# Mutating a minibinder against a Hyphomicrobiales helix-turn-helix protein

The starting design is an 85-residue minibinder with two helices and a long acidic tail. Its target is a helix-turn-helix protein from Hyphomicrobiales, possibly a single domain of it.

Target: MTETRKKPDPIDVYVGTRIRLRRNMLGLTQEKLGEQLGITFQQIQKYEKGTNRVGASRLQAIAEIMDVPVSYFLIKVLLNLQRVLLKAKVILWIFALAAKESN

Starting binder: VTIDSATRRLTIRIAIRQLRPAQRVANLLGDPELRSEVRYLLRYARSMLNDDDDDDDEDDDDDDDDDDDDDDDDDEEEEEEEEED

The two are predicted to dock like this:
């Protein structure tokens, strides 16, 4: 049948890649990181692959363990975020102004 | 200046699609002003799009503090990581 594997969110995949990168820089194994978080190393593997979403409080704990700010794991997406927000605002403002001409 | 209705709807849908990942990032950062800004833009864009295909999803929008389960919700292959020394 079908391996209906849900497609991972690109943001979750990116965050997982950053977690793995920092973990390797620190020389931590997945098992050791899991012990510090109170979860199994399989869960760490899922976070690093992006197939299991890392919640905000869990990401904060990871950042504390790895001695980096949470933004370390989000650097590329943060740069893109500002551009996306600006574009959306401009588009919606243009359409809102056009819709309210008859006031 | 009038913009074609189909083009306007497409443009709004594209903005919504781009804003959804922005919402995820805002939640992860924990920045309340950013979360409010993204939430406002999403609600405004959906209001302008009309609800001809609305999936009134007020069911969970963010599980940002999902401390998560303790072992495996769908781990497909384990142990593929060869521990670095």
């Amino acid at each position: 049948m079908t391996e209906t594997r849900k497609k991972p969110d690109p943001i979750d995949v990116y965050v997982g890649t950053r977690i793995r990168l920092r973990r390797n820089m620190l020389g931590l194994t997945q098992e050791k990181l899991g012990e510090q978080l109170g979860i199994t190393f399989q869960q760490i593997q899922k976070y690093e692959k992006g197939t299991n979403r890392v919640g905000a409080s869990r990401l904060q704990a990871i950042a504390e363990i790895m001695d980096v700010p949470v933004s370390y794991f989000l650097i590329k997406v943060l740069l893109n975020l500002q551009r996306v927000l600006l574009k959306a605002k401009v588009i919606l403002w243009i359409f809102a102004l056009a819709a309210k001409e008859s006031n | 200046v009038t913009i074609d209705s189909a083009t306007r709807r497409l443009t709004i849908r594209i903005a919504i699609r781009q804003l959804r990942p922005a919402q995820r990032v805002a939640n992860l950062l924990g920045d309340p002003e950013l979360r409010s800004e993204v939430r406002y833009l999403l609600r405004y864009a959906r209001s302008m799009l009309n609800d001809d295909d609305d999936d009134d999803d007020e069911d969970d929008d963010d599980d940002d503090d999902d401390d998560d389960d303790d072992d495996d919700d769908d781990d497909e292959e384990e142990e593929e990581e060869e521990e670095e020394d």

The binder's first helix runs from target Phe95 and Ile91 to target Ile11, Leu59 and Leu74. Its second lies along target Leu85, Lys89 and Leu92. Binder Arg24 and Glu37 form salt bridges with target Asp12 and Lys89, respectively.

All structures and binding changes here are computed, not measured in the lab. Each mutant is built from the current lead, initially the starting design, and compared with it. Mutations are always in the binder.

## p.Val38Thr

Val38, in the second helix, rests against target Leu85. Is the predicted effect of p.Val38Thr on affinity enhancing, neutral or detrimental?

Result: Neutral, so the lead stands. Threonine only grazes Leu85, and binder Arg24 loses its hydrogen bond to the backbone of target Val54. Threonine's valine-like shape may explain the tolerance.

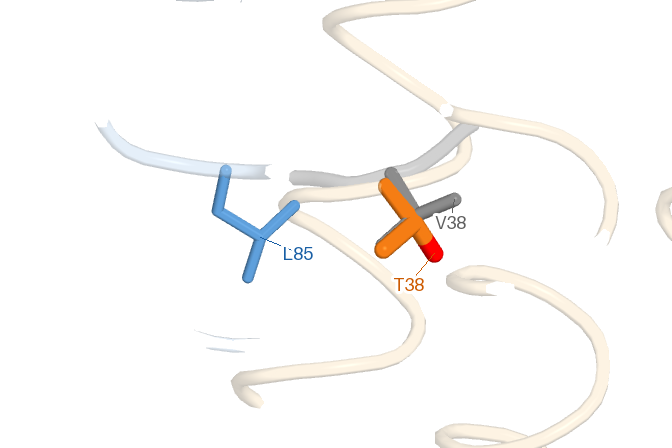
p.Val38Thr beside target Leu85, with the old side chain gray, the new one orange and target residues blue. Dashes in these pictures mark polar contacts in a single prediction; the text counts only contacts that most of the models share.

## p.Ala15Leu

Ala15, in the first helix, just reaches target Ala88. I need predicted binding at least as good as the current lead's. Does p.Ala15Leu clear that bar?

Result: Yes, it surpasses it and becomes the lead. The pose shifts, and leucine meets target Lys87, Ala88, Ile91 and Leu92. It probably fills a hydrophobic space that alanine leaves open.

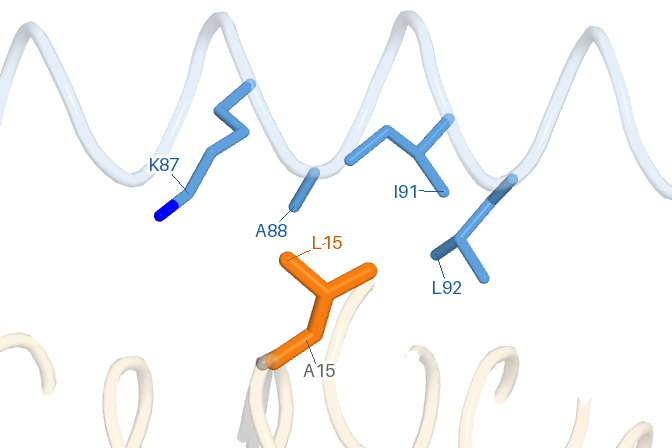
p.Ala15Leu with target Lys87, Ala88, Ile91 and Leu92.

## p.Asp64Ala, p.Asp68Glu, p.Asp74Glu and p.Glu78Ala

In the tail, Asp68 brushes target Tyr47, Asn52 and Arg53, Asp74 contacts target Thr40, and the others have no stable partner. I only have budget for predicted improvements. Does this mutant qualify?

Result: It doesn't; predicted binding is flat. None of the new residues holds a contact, suggesting that the old ones matter little.

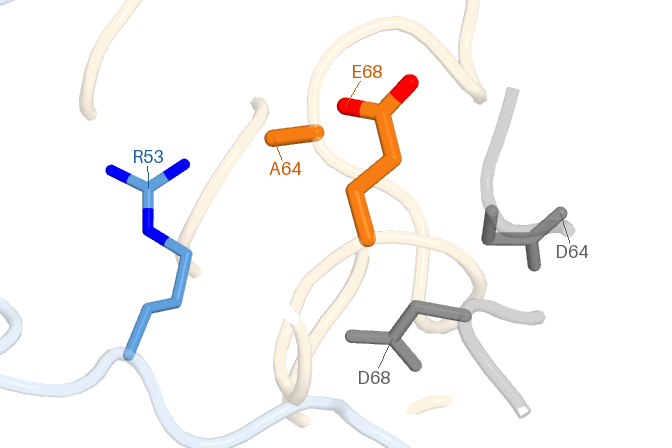
p.Asp68Glu and p.Asp64Ala with target Arg53, the old binder overlaid on the new pose.

## p.Ala45Ser and p.Asp57Gly

Ala45, in the second helix, sits against target Leu92, while tail residue Asp57 has no lasting contact. How is their predicted effect classified?

Result: Neutral, and neither is kept. The binder repositions, with the more polar serine only skimming Leu92.

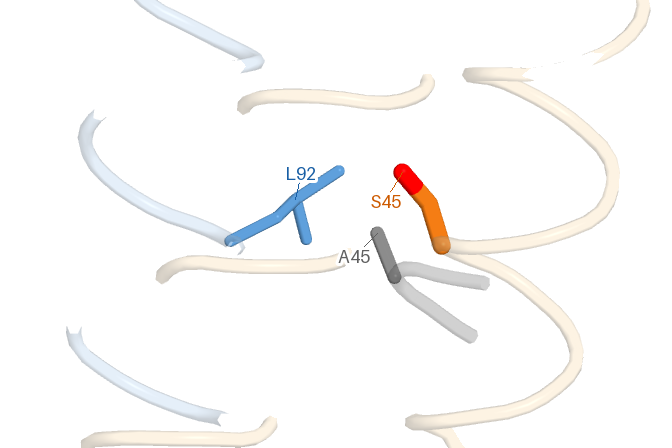
p.Ala45Ser beside target Leu92.

## p.Gln18Glu and p.Ala22Gly

In the first helix, Gln18 contacts target Val84 and Ala22 contacts target Leu81. Is this mutant predicted to at least equal the current lead?

Result: Yes, it does better, and both mutations carry forward. Glu18 keeps Val84 and adds a salt bridge to target Lys87. Gly22 hardly reaches Leu81, but binder Val38 now packs there, and binder Glu37 gains target Leu85. Charge pairing and a closer second helix may both help.

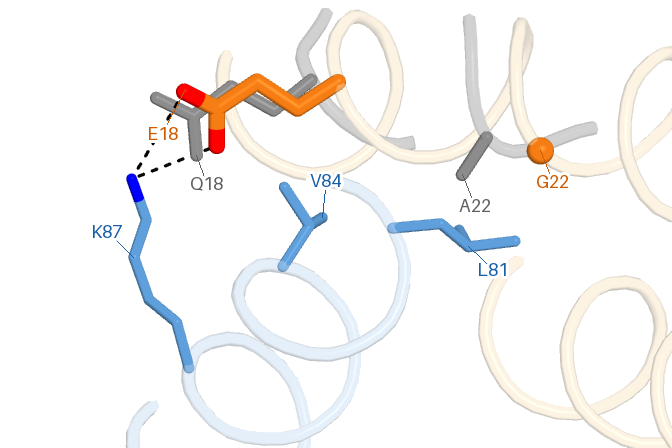
p.Gln18Glu and p.Ala22Gly with target Leu81, Val84 and Lys87.

## p.Ile12Leu, p.Ile14Gln, p.Asn27Tyr and p.Leu29Ala

Along the first helix, Ile12 contacts target Phe95, Ile14 has no stable partner, Asn27 grazes target Ala56, and Leu29 meets target Ser71, Leu74 and Leu78. Does this mutant earn a place in my budget?

Result: It qualifies; predicted binding goes up, making it the lead. In a shifted pose, Leu12 keeps Phe95 and Ala29 makes only light contacts. Tyr27 lies against target Gly55 and Ala56 and hydrogen-bonds to the latter's backbone. That is a plausible gain, but no single mutation can be credited.

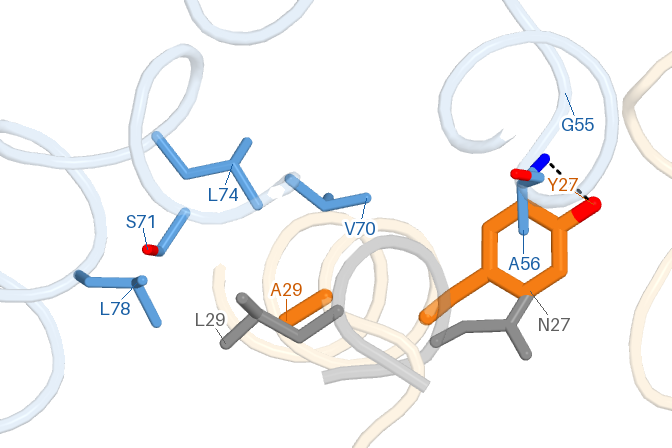
p.Leu29Ala and p.Asn27Tyr with target Gly55, Ala56, Val70, Ser71, Leu74 and Leu78.

## p.Glu37Phe

Glu37, in the second helix, packs against target Leu85 and Lys89 and pairs with the lysine's charge. Is p.Glu37Phe predicted to be enhancing, neutral or detrimental?

Result: Detrimental. Phenylalanine touches both residues but cannot form the salt bridge, the likely cost. The pose also moves, and binder Leu41 loses Lys89.

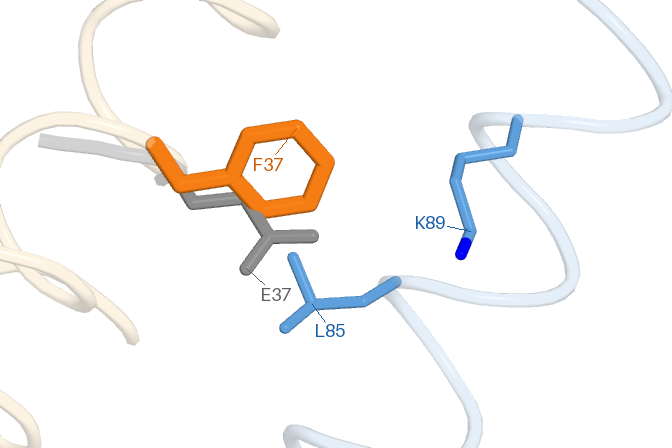
p.Glu37Phe with target Leu85 and Lys89.

## p.Pro21Trp, p.Gly22Ile, p.Leu41Tyr and p.Glu82Gln

Pro21 contacts target Ile11, Gly22 skims target Leu81, and Leu41 meets target Leu85 and Lys89. Tail residue Glu82 holds no contact. Does predicted binding reach the current lead's level?

Result: No, it falls far short, and the binder cannot be placed reliably. Three larger interface residues may overcrowd the fit, though their effects cannot be separated.

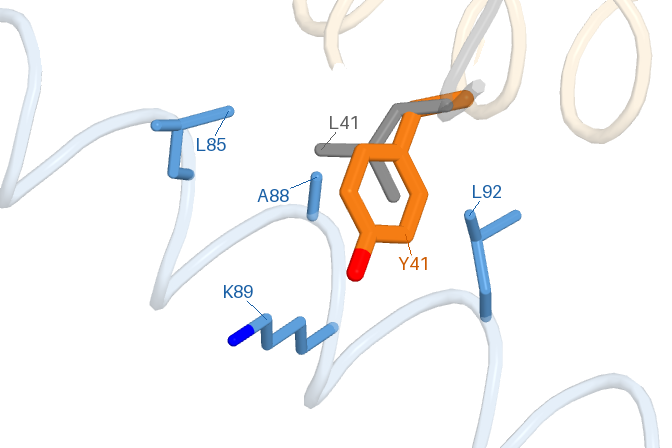
p.Leu41Tyr with target Leu85, Ala88, Lys89 and Leu92.

## p.Thr2Leu and p.Gly22Ala

Thr2, in the opening loop, has no stable partner, and Gly22 lightly touches target Leu81. Does this pair qualify as an improvement?

Result: It doesn't; predicted binding goes down. Ala22 packs against Leu81, while binder Val38 moves from there to target Leu85. Binder Glu37 loses Leu85, and binder Ile3 loses target Phe95. The added methyl may displace the second helix.

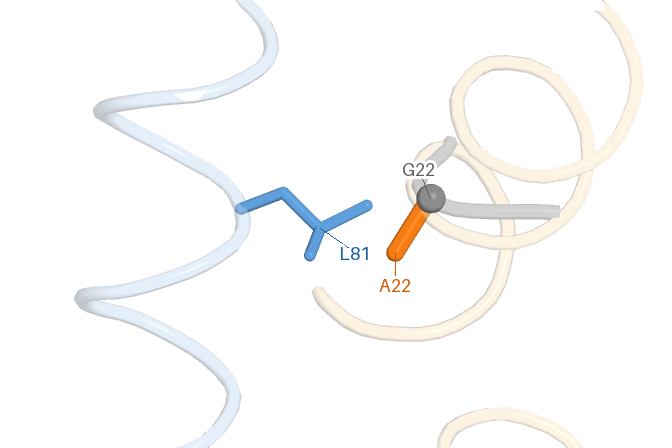
p.Gly22Ala beside target Leu81.

## p.Gly22Ala and p.Glu84Asp

Gly22 sits at the edge of target Leu81, and tail residue Glu84 has no lasting contact. Which class does the predicted effect fall into?

Result: Detrimental. Alanine again takes up Leu81, and binder Glu37 and Val38 lose target Leu85 and Leu81, respectively. Asp84 finds no partner, so suspicion falls on position 22.

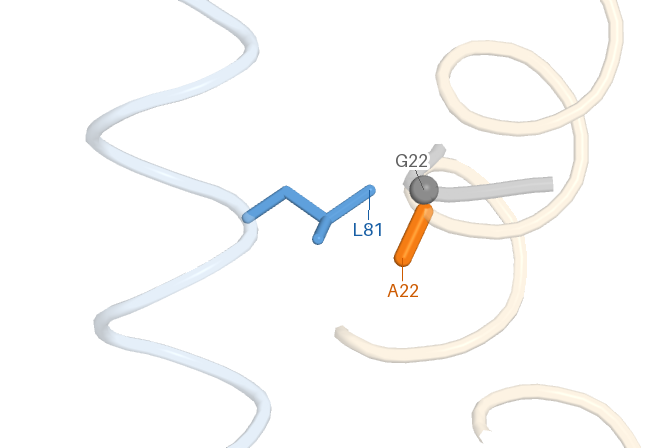
p.Gly22Ala next to target Leu81.

## p.Arg8Gln and p.Gly22Ala

Arg8, early in the first helix, lies against target Phe95, while Gly22 grazes target Leu81. Is this mutant predicted to match the current lead?

Result: No, it falls short. Gln8 keeps Phe95, but Ala22 presses on Leu81 and the same two second-helix contacts disappear, again implicating alanine.

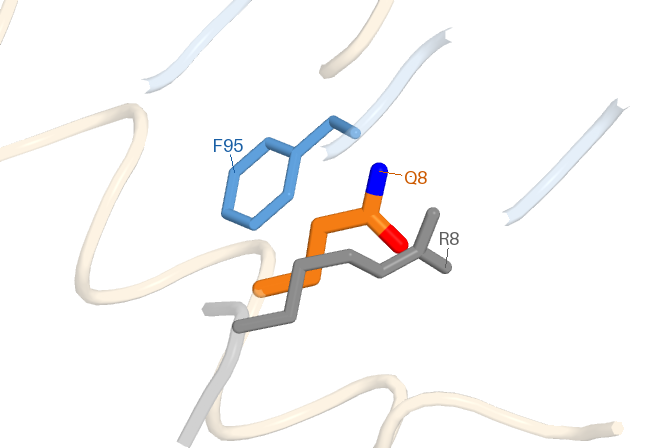
p.Arg8Gln beside target Phe95.

## p.Arg8Gln, p.Ala45Gly, p.Asp65Glu and p.Asp68Arg

Arg8 contacts target Phe95 and Ala45 contacts target Leu92. Neither tail aspartate has a stable partner in this lead. Should my budget cover this mutant?

Result: No; predicted binding drops. Gln8 retains Phe95 in a shifted pose, but Gly45 scarcely reaches Leu92. Losing the methyl could weaken both packing and the helix, though the other mutations may contribute.

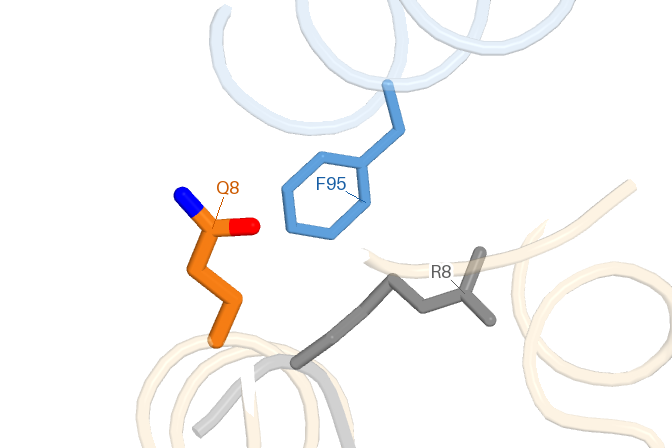
p.Arg8Gln next to target Phe95.

## p.Gly22Ala

Gly22 makes only glancing contact with target Leu81. On its own, is p.Gly22Ala predicted to be enhancing, neutral or detrimental?

Result: Detrimental, so this mutation alone is enough for a loss. Alanine gains Leu81, the pose shifts, and binder Glu37 and Val38 again lose their leucine contacts. Glycine probably leaves room for the second helix to settle.

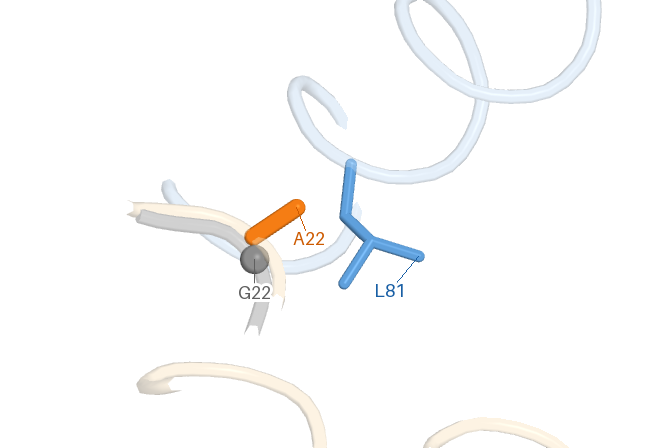
p.Gly22Ala with target Leu81.

## p.Ala45Ser

Ala45 rests against target Leu92. Does p.Ala45Ser keep predicted binding at least level with the current lead?

Result: No, it falls far below, with no dependable bound position. A hydroxyl may suit this hydrophobic spot poorly. Yet an earlier lead tolerates serine alongside p.Asp57Gly, so context seems to matter, in a way the contacts don't explain.

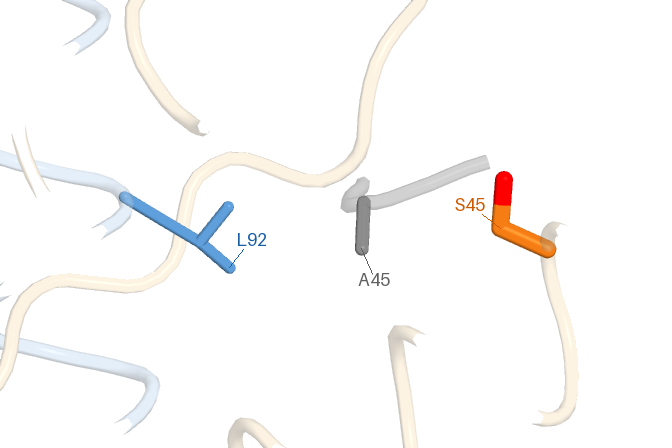
p.Ala45Ser with target Leu92, the mutant overlaid on the earlier design's pose.

## p.Glu18Asn, p.Arg24Glu, p.Tyr27Leu and p.Leu34Glu

Glu18 and Arg24 form salt bridges with target Lys87 and Asp12. Arg24 and Tyr27 hydrogen-bond to the target backbone at Val54 and Ala56, and Leu34 contacts target Leu81. Does this mutant qualify for my budget?

Result: It doesn't; predicted binding falls steeply, and no reliable placement emerges. The set removes both charge pairs and could put acids beside Asp12 and hydrophobic Leu81. Any of these might be responsible.

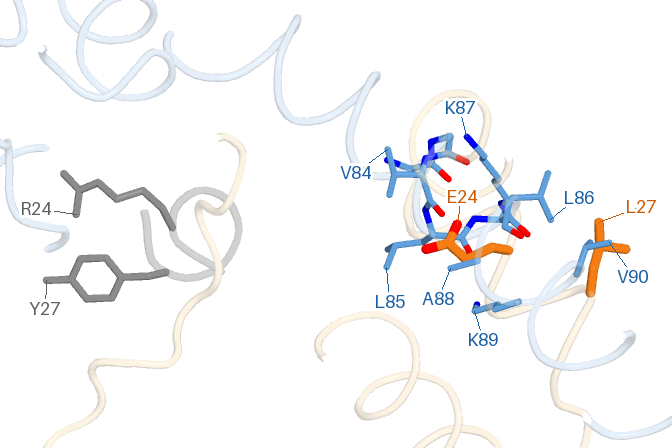
p.Arg24Glu and p.Tyr27Leu with target residues Gln82 through Val90, the mutant overlaid on the earlier design's pose.

## p.Asp4Pro and p.Val38Thr

Asp4, in the opening loop, has no lasting contact, and Val38 packs against target Leu81. How does the predicted effect classify?

Result: Neutral, leaving the lead unchanged. Thr38 brushes target Leu81 and Leu85, and binder Leu19 loses target Ala88. Threonine again seems an adequate stand-in for valine.

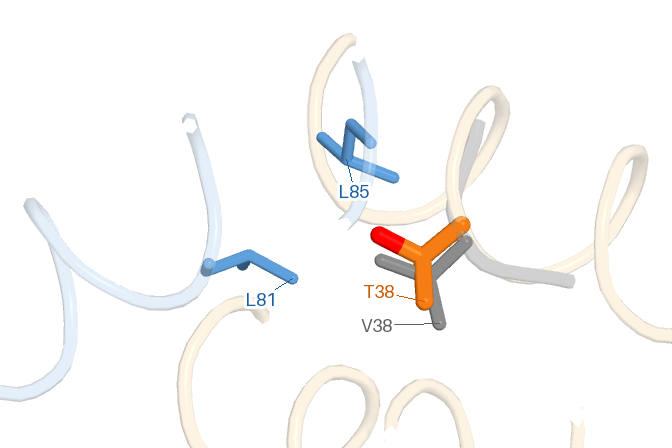
p.Val38Thr with target Leu81 and Leu85.

## p.Arg8Gln, p.Glu58Gly, p.Asp72Leu and p.Glu76Gln

Arg8 contacts target Phe95, while the three tail residues have no stable partners. Does this mutant meet the current lead's bar?

Result: Yes, it roughly matches it in predicted binding, without replacing it. The pose shifts, Gln8 keeps Phe95, and Leu72 grazes target Gln43. Position 8 apparently can do without a positive charge.

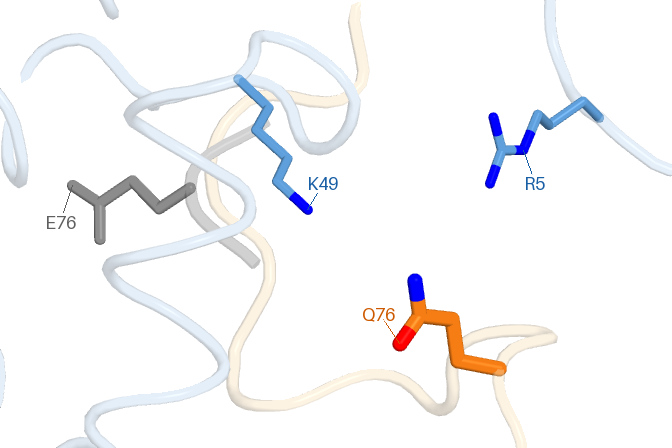
p.Glu76Gln with target Arg5 and Lys49, the old binder overlaid on the new pose.

## p.Val1Ser and p.Leu10Arg

Neither Val1, at the binder's tip, nor Leu10, in the first helix, holds a target contact. Does this pair merit my budget?

Result: It qualifies; predicted binding rises, and it takes the lead. The pose shifts, but neither new residue gains a stable partner, so the contacts leave the improvement unexplained.

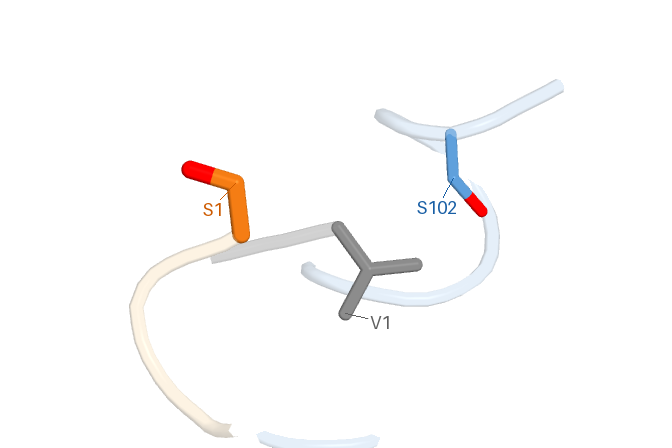
p.Val1Ser with target Ser102.

## p.Leu28Trp, p.Asp67Gln, p.Glu80Asn and p.Glu81Thr

Leu28, in the first helix, sits against target Leu59 and Leu74, and the tail residues have no lasting contacts. Is the predicted effect enhancing, neutral or detrimental?

Result: Detrimental. Trp28 adds target Ile11, Val15, Val54 and Ala56, hydrogen-bonding to the Val54 backbone. Binder Arg24 gains a salt bridge to target Asp9, but it and binder Tyr27 lose their backbone hydrogen bonds. The bulky ring may dislodge them, although the tail changes could also matter.

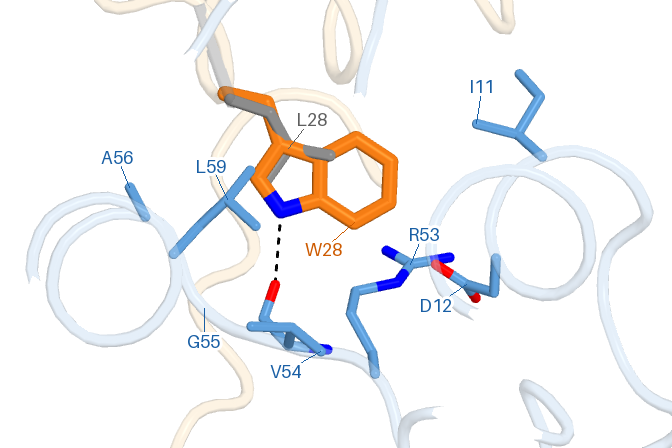
p.Leu28Trp with target Ile11, Asp12, Arg53, Val54, Gly55, Ala56 and Leu59.

## The final design

The best design carries p.Val1Ser, p.Leu10Arg, p.Ile12Leu, p.Ile14Gln, p.Ala15Leu, p.Gln18Glu, p.Ala22Gly, p.Asn27Tyr and p.Leu29Ala. It is predicted to bind far better than the start, with a confidently modelled interface.

Final binder: STIDSATRRRTLRQLIRELRPGQRVAYLAGDPELRSEVRYLLRYARSMLNDDDDDDDEDDDDDDDDDDDDDDDDDEEEEEEEEED

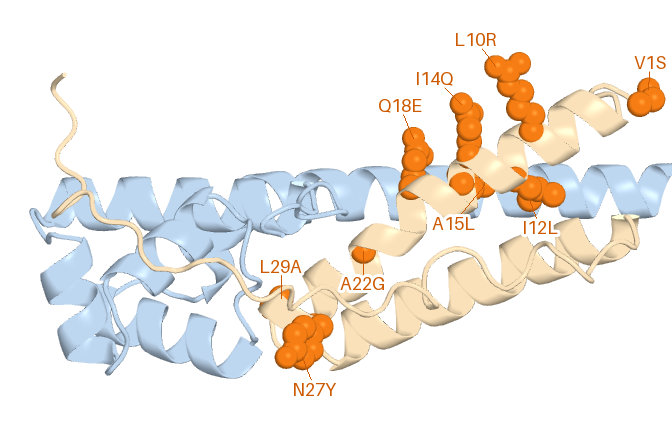
The final complex, with the target pale blue, the binder pale orange and side chains that differ from the start as orange spheres.

## What does this target want from a binder?

The predictions favor hydrophobic packing along the target's helix from Leu81 to Phe95. Binder Leu15 is the clearest single gain, supported by Leu12, Leu19, Val25, Leu34, Leu41 and Met48. Small residues fit best at two binder positions: glycine at 22, facing target Leu81, and alanine at 45, facing target Leu92.

The favored designs pair binder Glu37 with target Lys89, binder Glu18 with target Lys87, and binder Arg24 with target Asp12, though only the first is tested alone. Binder Arg24 and Tyr27 also hydrogen-bond to the target's Val54–Ala56 backbone, with binder Leu28 against target Leu59 and Leu74.

The predictions argue against alanine at binder position 22, phenylalanine at 37 and, in the later lead, serine at 45. Bulky additions at 21, 28 and 41 appear only in combinations that fare worse. Tail mutations bring no predicted gain, although binder Asp68 pairs with target Arg53 in the final model.